Interviewer: The target is Dnaj1p, from Eucarida: MTLYEVLGVSQDASESEIRKQYQELAKKYHPDKSSVEGAQEKFLKVTEAYNVLGDAQKRKEYDDQLKREKLYQEFPVSEELFLEDLERDRKEGVYLHTCRCGGRYILAAQDARNSTEKEVIVACNNCSLSILVLLNCDENT

The starting nanobody is: EVQLVESGGGVVQPGGSLRLSCVASRIISPIRLMAWYRQTPGNQRDWLATITGGGRARYADSVKGRFTVSRDNAKNTVYLQMNSLRPEDTALYYCRDIFFNYWGQGTLVTVSS

A model of the two together, with the target as the first chain:
Amino acid sequence: MTLYEVLGVSQDASESEIRKQYQELAKKYHPDKSSVEGAQEKFLKVTEAYNVLGDAQKRKEYDDQLKREKLYQEFPVSEELFLEDLERDRKEGVYLHTCRCGGRYILAAQDARNSTEKEVIVACNNCSLSILVLLNCDENT
Amino acid sequence: EVQLVESGGGVVQPGGSLRLSCVASRIISPIRLMAWYRQTPGNQRDWLATITGGGRARYADSVKGRFTVSRDNAKNTVYLQMNSLRPEDTALYYCRDIFFNYWGQGTLVTVSS
Repeated sequence: MTLYEVLGVSQDASESEIRKQYQELAKKYHPDKSSVEGAQEKFLKVTEAYNVLGDAQKRKEYDDQLKREKLYQEFPVSEELFLEDLERDRKEGVYLHTCRCGGRYILAAQDARNSTEKEVIVACNNCSLSILVLLNCDENT
Repeated sequence: EVQLVESGGGVVQPGGSLRLSCVASRIISPIRLMAWYRQTPGNQRDWLATITGGGRARYADSVKGRFTVSRDNAKNTVYLQMNSLRPEDTALYYCRDIFFNYWGQGTLVTVSS
């Protein structure tokens, strides 16, 4: 259950929609006014959800984590690698990595340089496996 | 969702050794990139070492040759072996699941005579 589902809003919800839903649910489950079974537990869950979703930086980090969980659900990831862990073929302008099936993962160096994403999924050219490549490898991260 | 718990910190003399452990409270996929960092008061966290699921490691220059990262995927544990410890290694040490950006609470290492 996502924090968006706890507040009953879409992941695209505006800050004002999130605040409005938080206020309504917090009022509904408020310990002083509610006789609903489990109200205290629900009040805590709603408050915890708003603590994350009501803060722009915490919300961004949470959304990034959701995206990463979806990638694992959608792709059979066999390895997580930094870009520097791949073999560089400068003549062909690609990064390479060998698949355990005997095929290869091939990432164009231009695509790695031009990507606005922090990571990329690369499918094996022979089987259904994928790797997850972190594009901004930084020794200080 | 996932909690990382560091342990093995303590007080040690200069030149001594310590082995830190990082255990996950839930399943860590054996393919995940894991890292160690440290932090002194008032400063940002400094990267120390990274290890791939296959066991390939990278190190910051400041600790290369003295620190070794390893993992035991059967135990959901990542280790940091620290040798030839110096007073400047005194810090709070953290492990991190890089892709999901999960951090532990840290374990304190104090190197003093």

All structures and binding outcomes here are computed predictions, not laboratory measurements.

With each chain numbered sequentially, what do the nanobody substitutions I31->N and F99->M do?

Designer: Predicted affinity falls sharply, and no reliable pose emerges. I31 in CDR1 originally lies against the target's Y72 and V77 to E79, while F99 in CDR3 touches target residues including R68, Y72, L132 and L134. Losing either bulky side chain could be responsible.

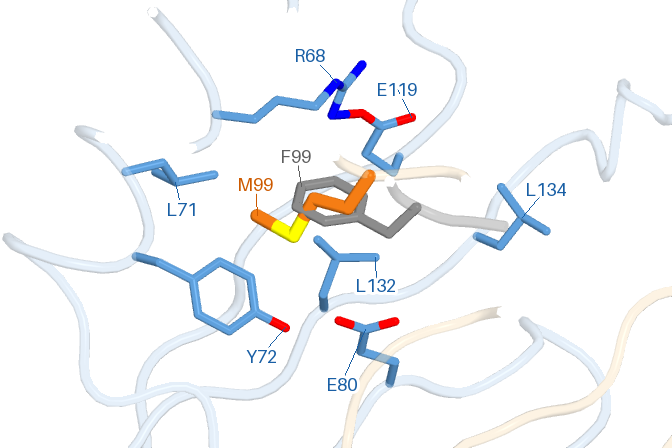
F99->M near target R68, Y72 and L132, with the old side chain gray, the new one orange and target residues blue. In every panel, a dashed line is a polar contact in that particular model; the text goes by what most predictions agree on, which may be fewer bonds.

Interviewer: What about T52->K, I98->M, F99->M and N101->W?

Designer: Again predicted affinity falls steeply, with no trustworthy pose. T52 in CDR2 and N101 in CDR3 only graze the target, so larger replacements may not fit. The flexible methionines may also lose I98's contact with target F82 and F99's broad packing.

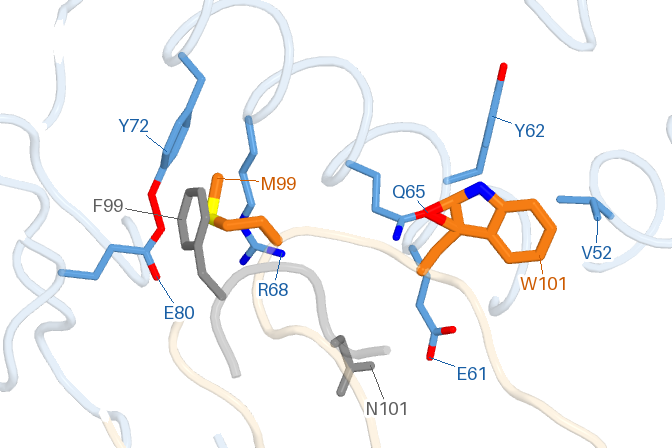
F99->M and N101->W near target Q65, R68 and Y72.

Interviewer: And L33->M, R58->Q, R96->D and F100->L?

Designer: Predicted affinity falls far below the start, and the placement is uncertain. Neutral glutamine cannot keep R58's salt bridge from CDR2 to target E84, and leucine removes the F100 ring from target R68, E69 and Y72. L33 originally touches target E80 to F82, while R96 has no stable contact. No single substitution can be blamed.

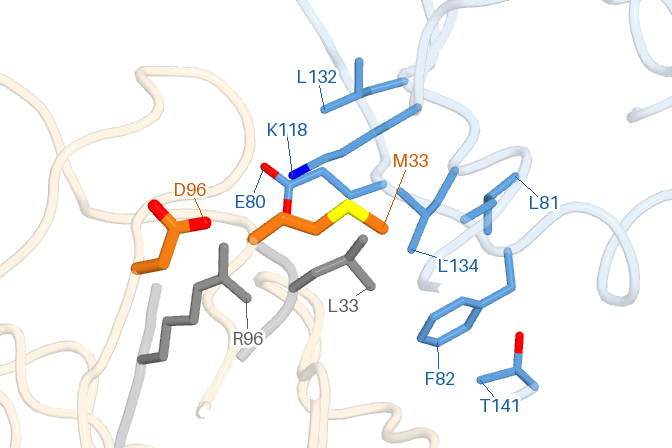
L33->M and R96->D with target E80, F82 and L134.

Interviewer: How do L33->G and F99->D fare?

Designer: They bring a large fall in predicted affinity and no dependable pose. Both original side chains touch target E80 and L134. Glycine probably leaves a gap under CDR1, and aspartate would bring negative charge toward E80.

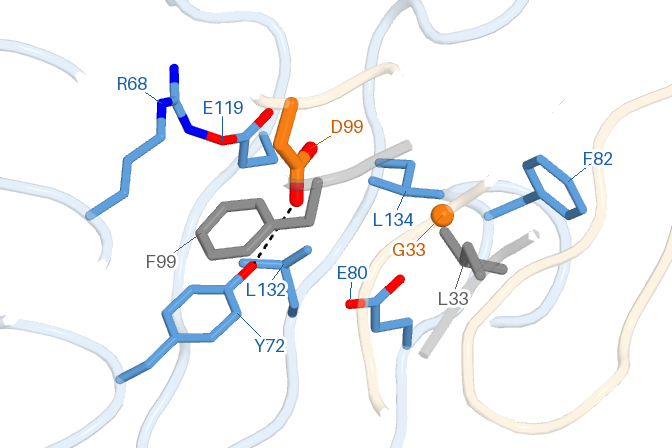
L33->G and F99->D near target E80, F82 and L134.

Interviewer: Suppose the step is T50->A with R96->I.

Designer: Predicted affinity falls, though less severely. Alanine may be too small to keep T50's contact from CDR2 with target F82, but the pose is unresolved, and the CDR3 substitution could matter too.

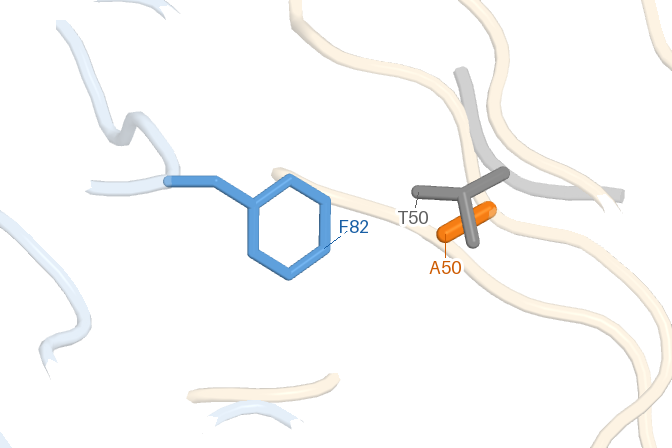
T50->A beside target F82.

Interviewer: What happens with R96->H and I98->F?

Designer: Predicted affinity falls heavily, leaving no convincing pose. I98 rests against target F82, where a rigid ring might crowd the interface. R96 has no persistent target contact to explain an effect.

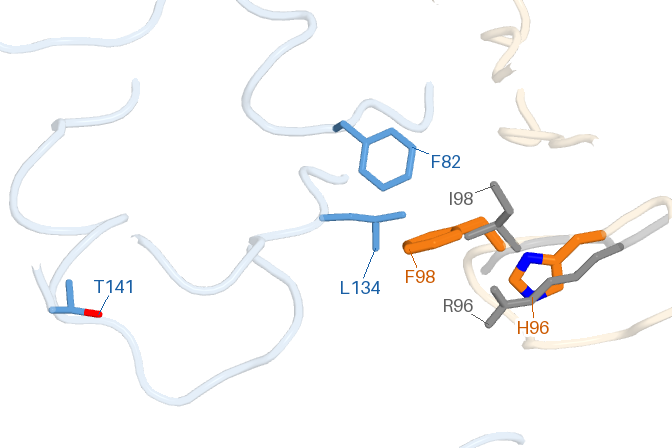
R96->H and I98->F with target F82, L134 and T141.

Interviewer: And I28->T with I31->N, both in CDR1?

Designer: Predicted affinity rises, making this the working design. N31 gives up packing against target Y72 and V77, but keeps the backbone hydrogen bond with E80 and adds one from its amide to the backbone of S78. Position 28 has no lasting contact either way. Elsewhere, the framework gains contacts with target C137 and T141, while L33 loses target L81 and I98 loses target F82. Since N31 is tolerated here, F99->M looks the likelier problem in the first step.

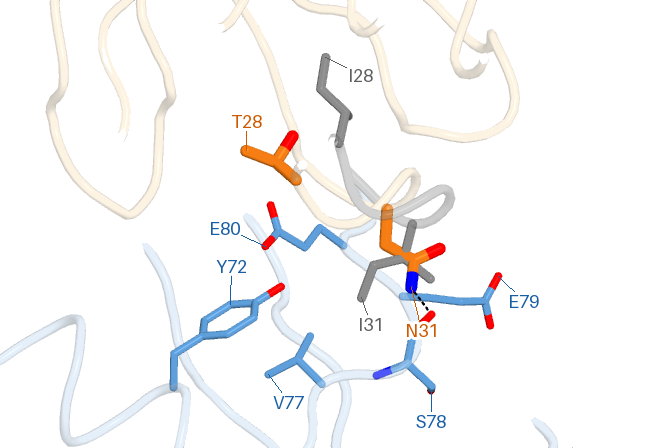
I28->T and I31->N with target S78, E79 and E80.

Interviewer: From there, what do T50->Y and N101->Y do?

Designer: Predicted affinity falls sharply, and the nanobody cannot be placed reliably. T50 sits against target F82, and N101's backbone hydrogen-bonds to target Q65. Either site may lack room for tyrosine.

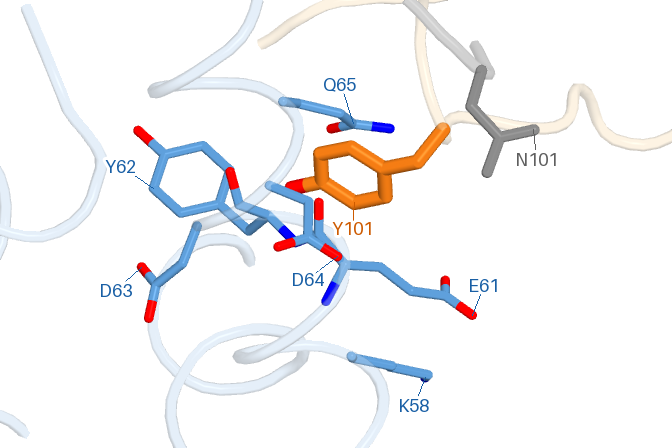
N101->Y, laid onto the earlier design's pose, near target E61, D64 and Q65.

Interviewer: How about T52->A and R56->I in CDR2?

Designer: The fall in predicted affinity is large, with no credible pose. In the working design, T52 touches target F82 and R56 forms a salt bridge with target D85. Alanine offers less surface and isoleucine no charge, so both losses may contribute.

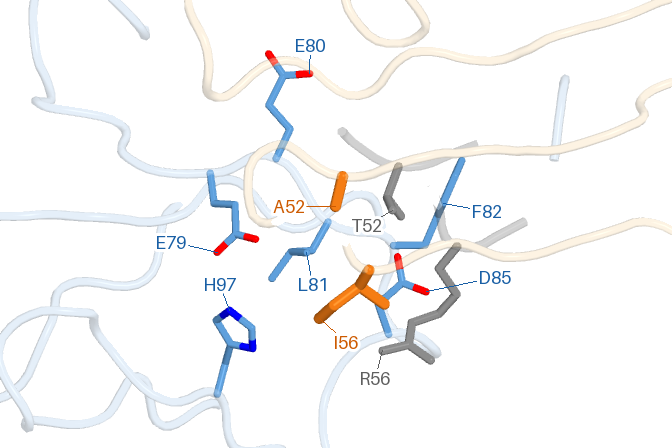
T52->A and R56->I near target F82 and D85.

Interviewer: What about F99->R and F100->M in CDR3?

Designer: Predicted affinity rises, and both join the working design. R99 gives up phenylalanine's packing against target I121 and L132, but still touches Y72 and forms a salt bridge with E80, as does the nanobody's R32. M100 stays against target R68 and E69, loses Y72, and gains a backbone hydrogen bond to Q65. Charge pairing plausibly outweighs the lost packing, though neither substitution is tested alone.

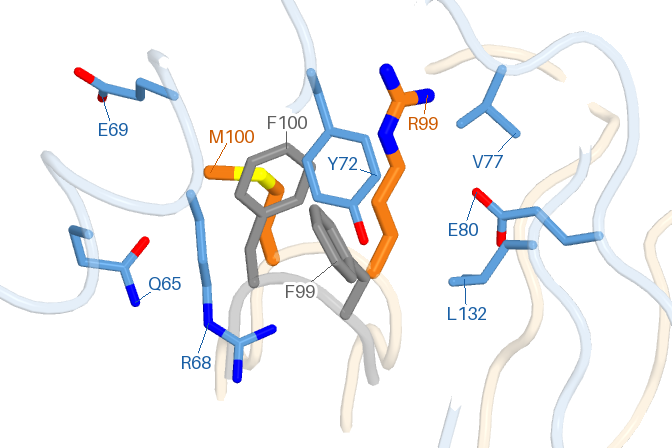
F99->R and F100->M near target Q65, R68, Y72 and E80.

Interviewer: And L33->I with I98->L?

Designer: Predicted affinity falls steeply. I33 loses leucine's contact with target F82 and its backbone hydrogen bond to E80, while L98 only brushes target L134, where I98 packs. The salt bridge from R32 disappears too. These side chains are isomers, so shape seems to matter beyond hydrophobicity.

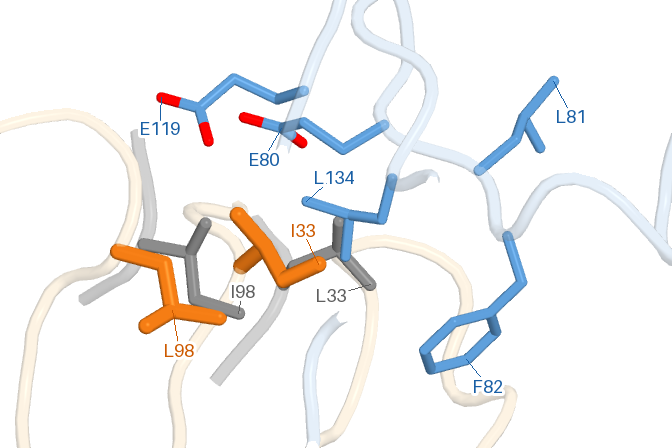
L33->I and I98->L near target E80, F82 and L134.

Interviewer: What comes of N31->L, T52->A, A57->L and I98->T?

Designer: Predicted affinity falls a long way, and no pose is reliable. Leucine cannot make N31's side-chain hydrogen bond to target S78. A52 and T98 may pack less well against target F82 and L134, respectively, and L57 adds bulk where alanine just reaches F82. Their effects cannot be separated.

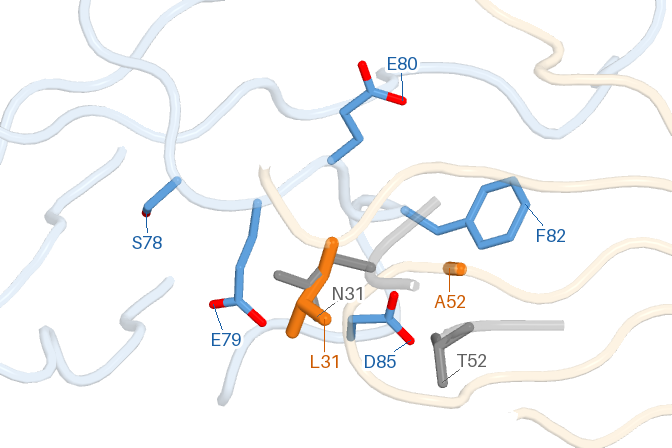
N31->L and T52->A near target S78, E80 and F82.

Interviewer: And L33->M, T52->N, R58->K and R96->N?

Designer: Predicted affinity rises, and all four are carried forward. Flexible M33 keeps leucine's contacts and also reaches target L81. N52 stays against target F82 while its amide hydrogen-bonds to D85. K58 keeps the salt bridge to target E84, although the one to D85 goes. N96, like arginine, has no stable contact. Framework R45 also pairs with target E61. The credit belongs to the combination.

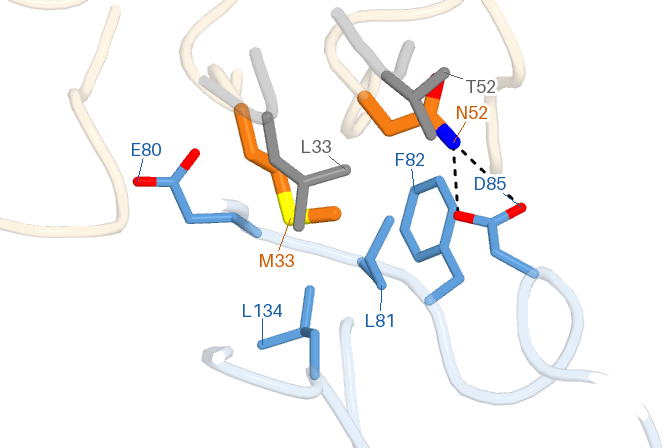
L33->M and T52->N near target L81, F82 and D85.

Interviewer: What do R99->I and Y102->A do?

Designer: Predicted affinity falls sharply, and the pose shifts. I99 touches target L132 but loses arginine's salt bridge to E80 and hydrogen bonds to Y72 and V77. A102 loses tyrosine's packing against target Q65, and framework contacts with target E61 and T141 vanish. Hydrophobicity alone seems insufficient at position 99, though the missing tyrosine may also count.

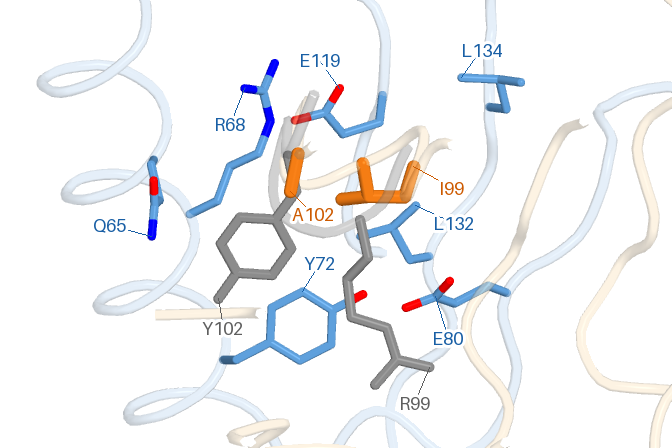
R99->I and Y102->A near target Q65, E80 and L132.

Interviewer: How do R32->Y and N52->S fare?

Designer: Predicted affinity falls. Y32 merely grazes target E80, where arginine makes a salt bridge. The shorter S52 still touches target F82 but loses the hydrogen bond to D85. Weaker pairing with these acidic residues is a likely explanation.

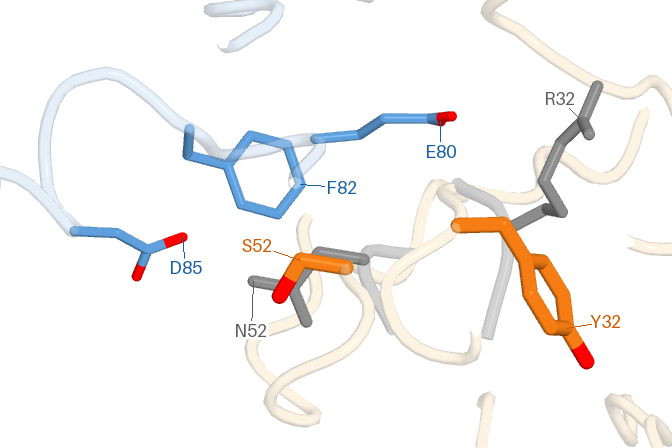
R32->Y and N52->S near target E80, F82 and D85.

Interviewer: Which design is best overall?

Designer: The one carrying I28->T, I31->N, L33->M, T52->N, R58->K, R96->N, F99->R and F100->M. Its predicted affinity is far above the start, and its interface is modelled with confidence.

Its sequence is: EVQLVESGGGVVQPGGSLRLSCVASRITSPNRMMAWYRQTPGNQRDWLATINGGGRAKYADSVKGRFTVSRDNAKNTVYLQMNSLRPEDTALYYCNDIRMNYWGQGTLVTVSS

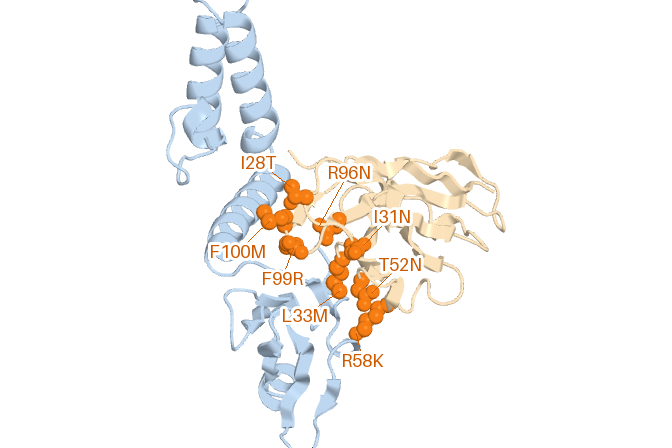
The final complex, with the target pale blue, the nanobody pale orange and the changed side chains as orange spheres.

Interviewer: What does this target want from a binder?

Designer: The predictions favor close packing surrounded by positive charges and hydrogen bonds. Methionine or leucine at nanobody position 33 covers target F82 and L134, with compact T50 and N52 also against F82. The nanobody's R32 and R99 pair with target E80, K58 with E84, and R56 and N52 with D85, while asparagine suits position 31. CDR3 residues I98 to Y102 follow the target helix from D64 to Y72, and framework Q44, R45 and W47 hold the target's tail.

The predictions disfavor combinations that remove those charges, put glycine or isoleucine at 33, add large rings at 50 or 101, replace I98, or put methionine, aspartate or isoleucine at 99. Because every step combines substitutions, each single-position preference remains an inference.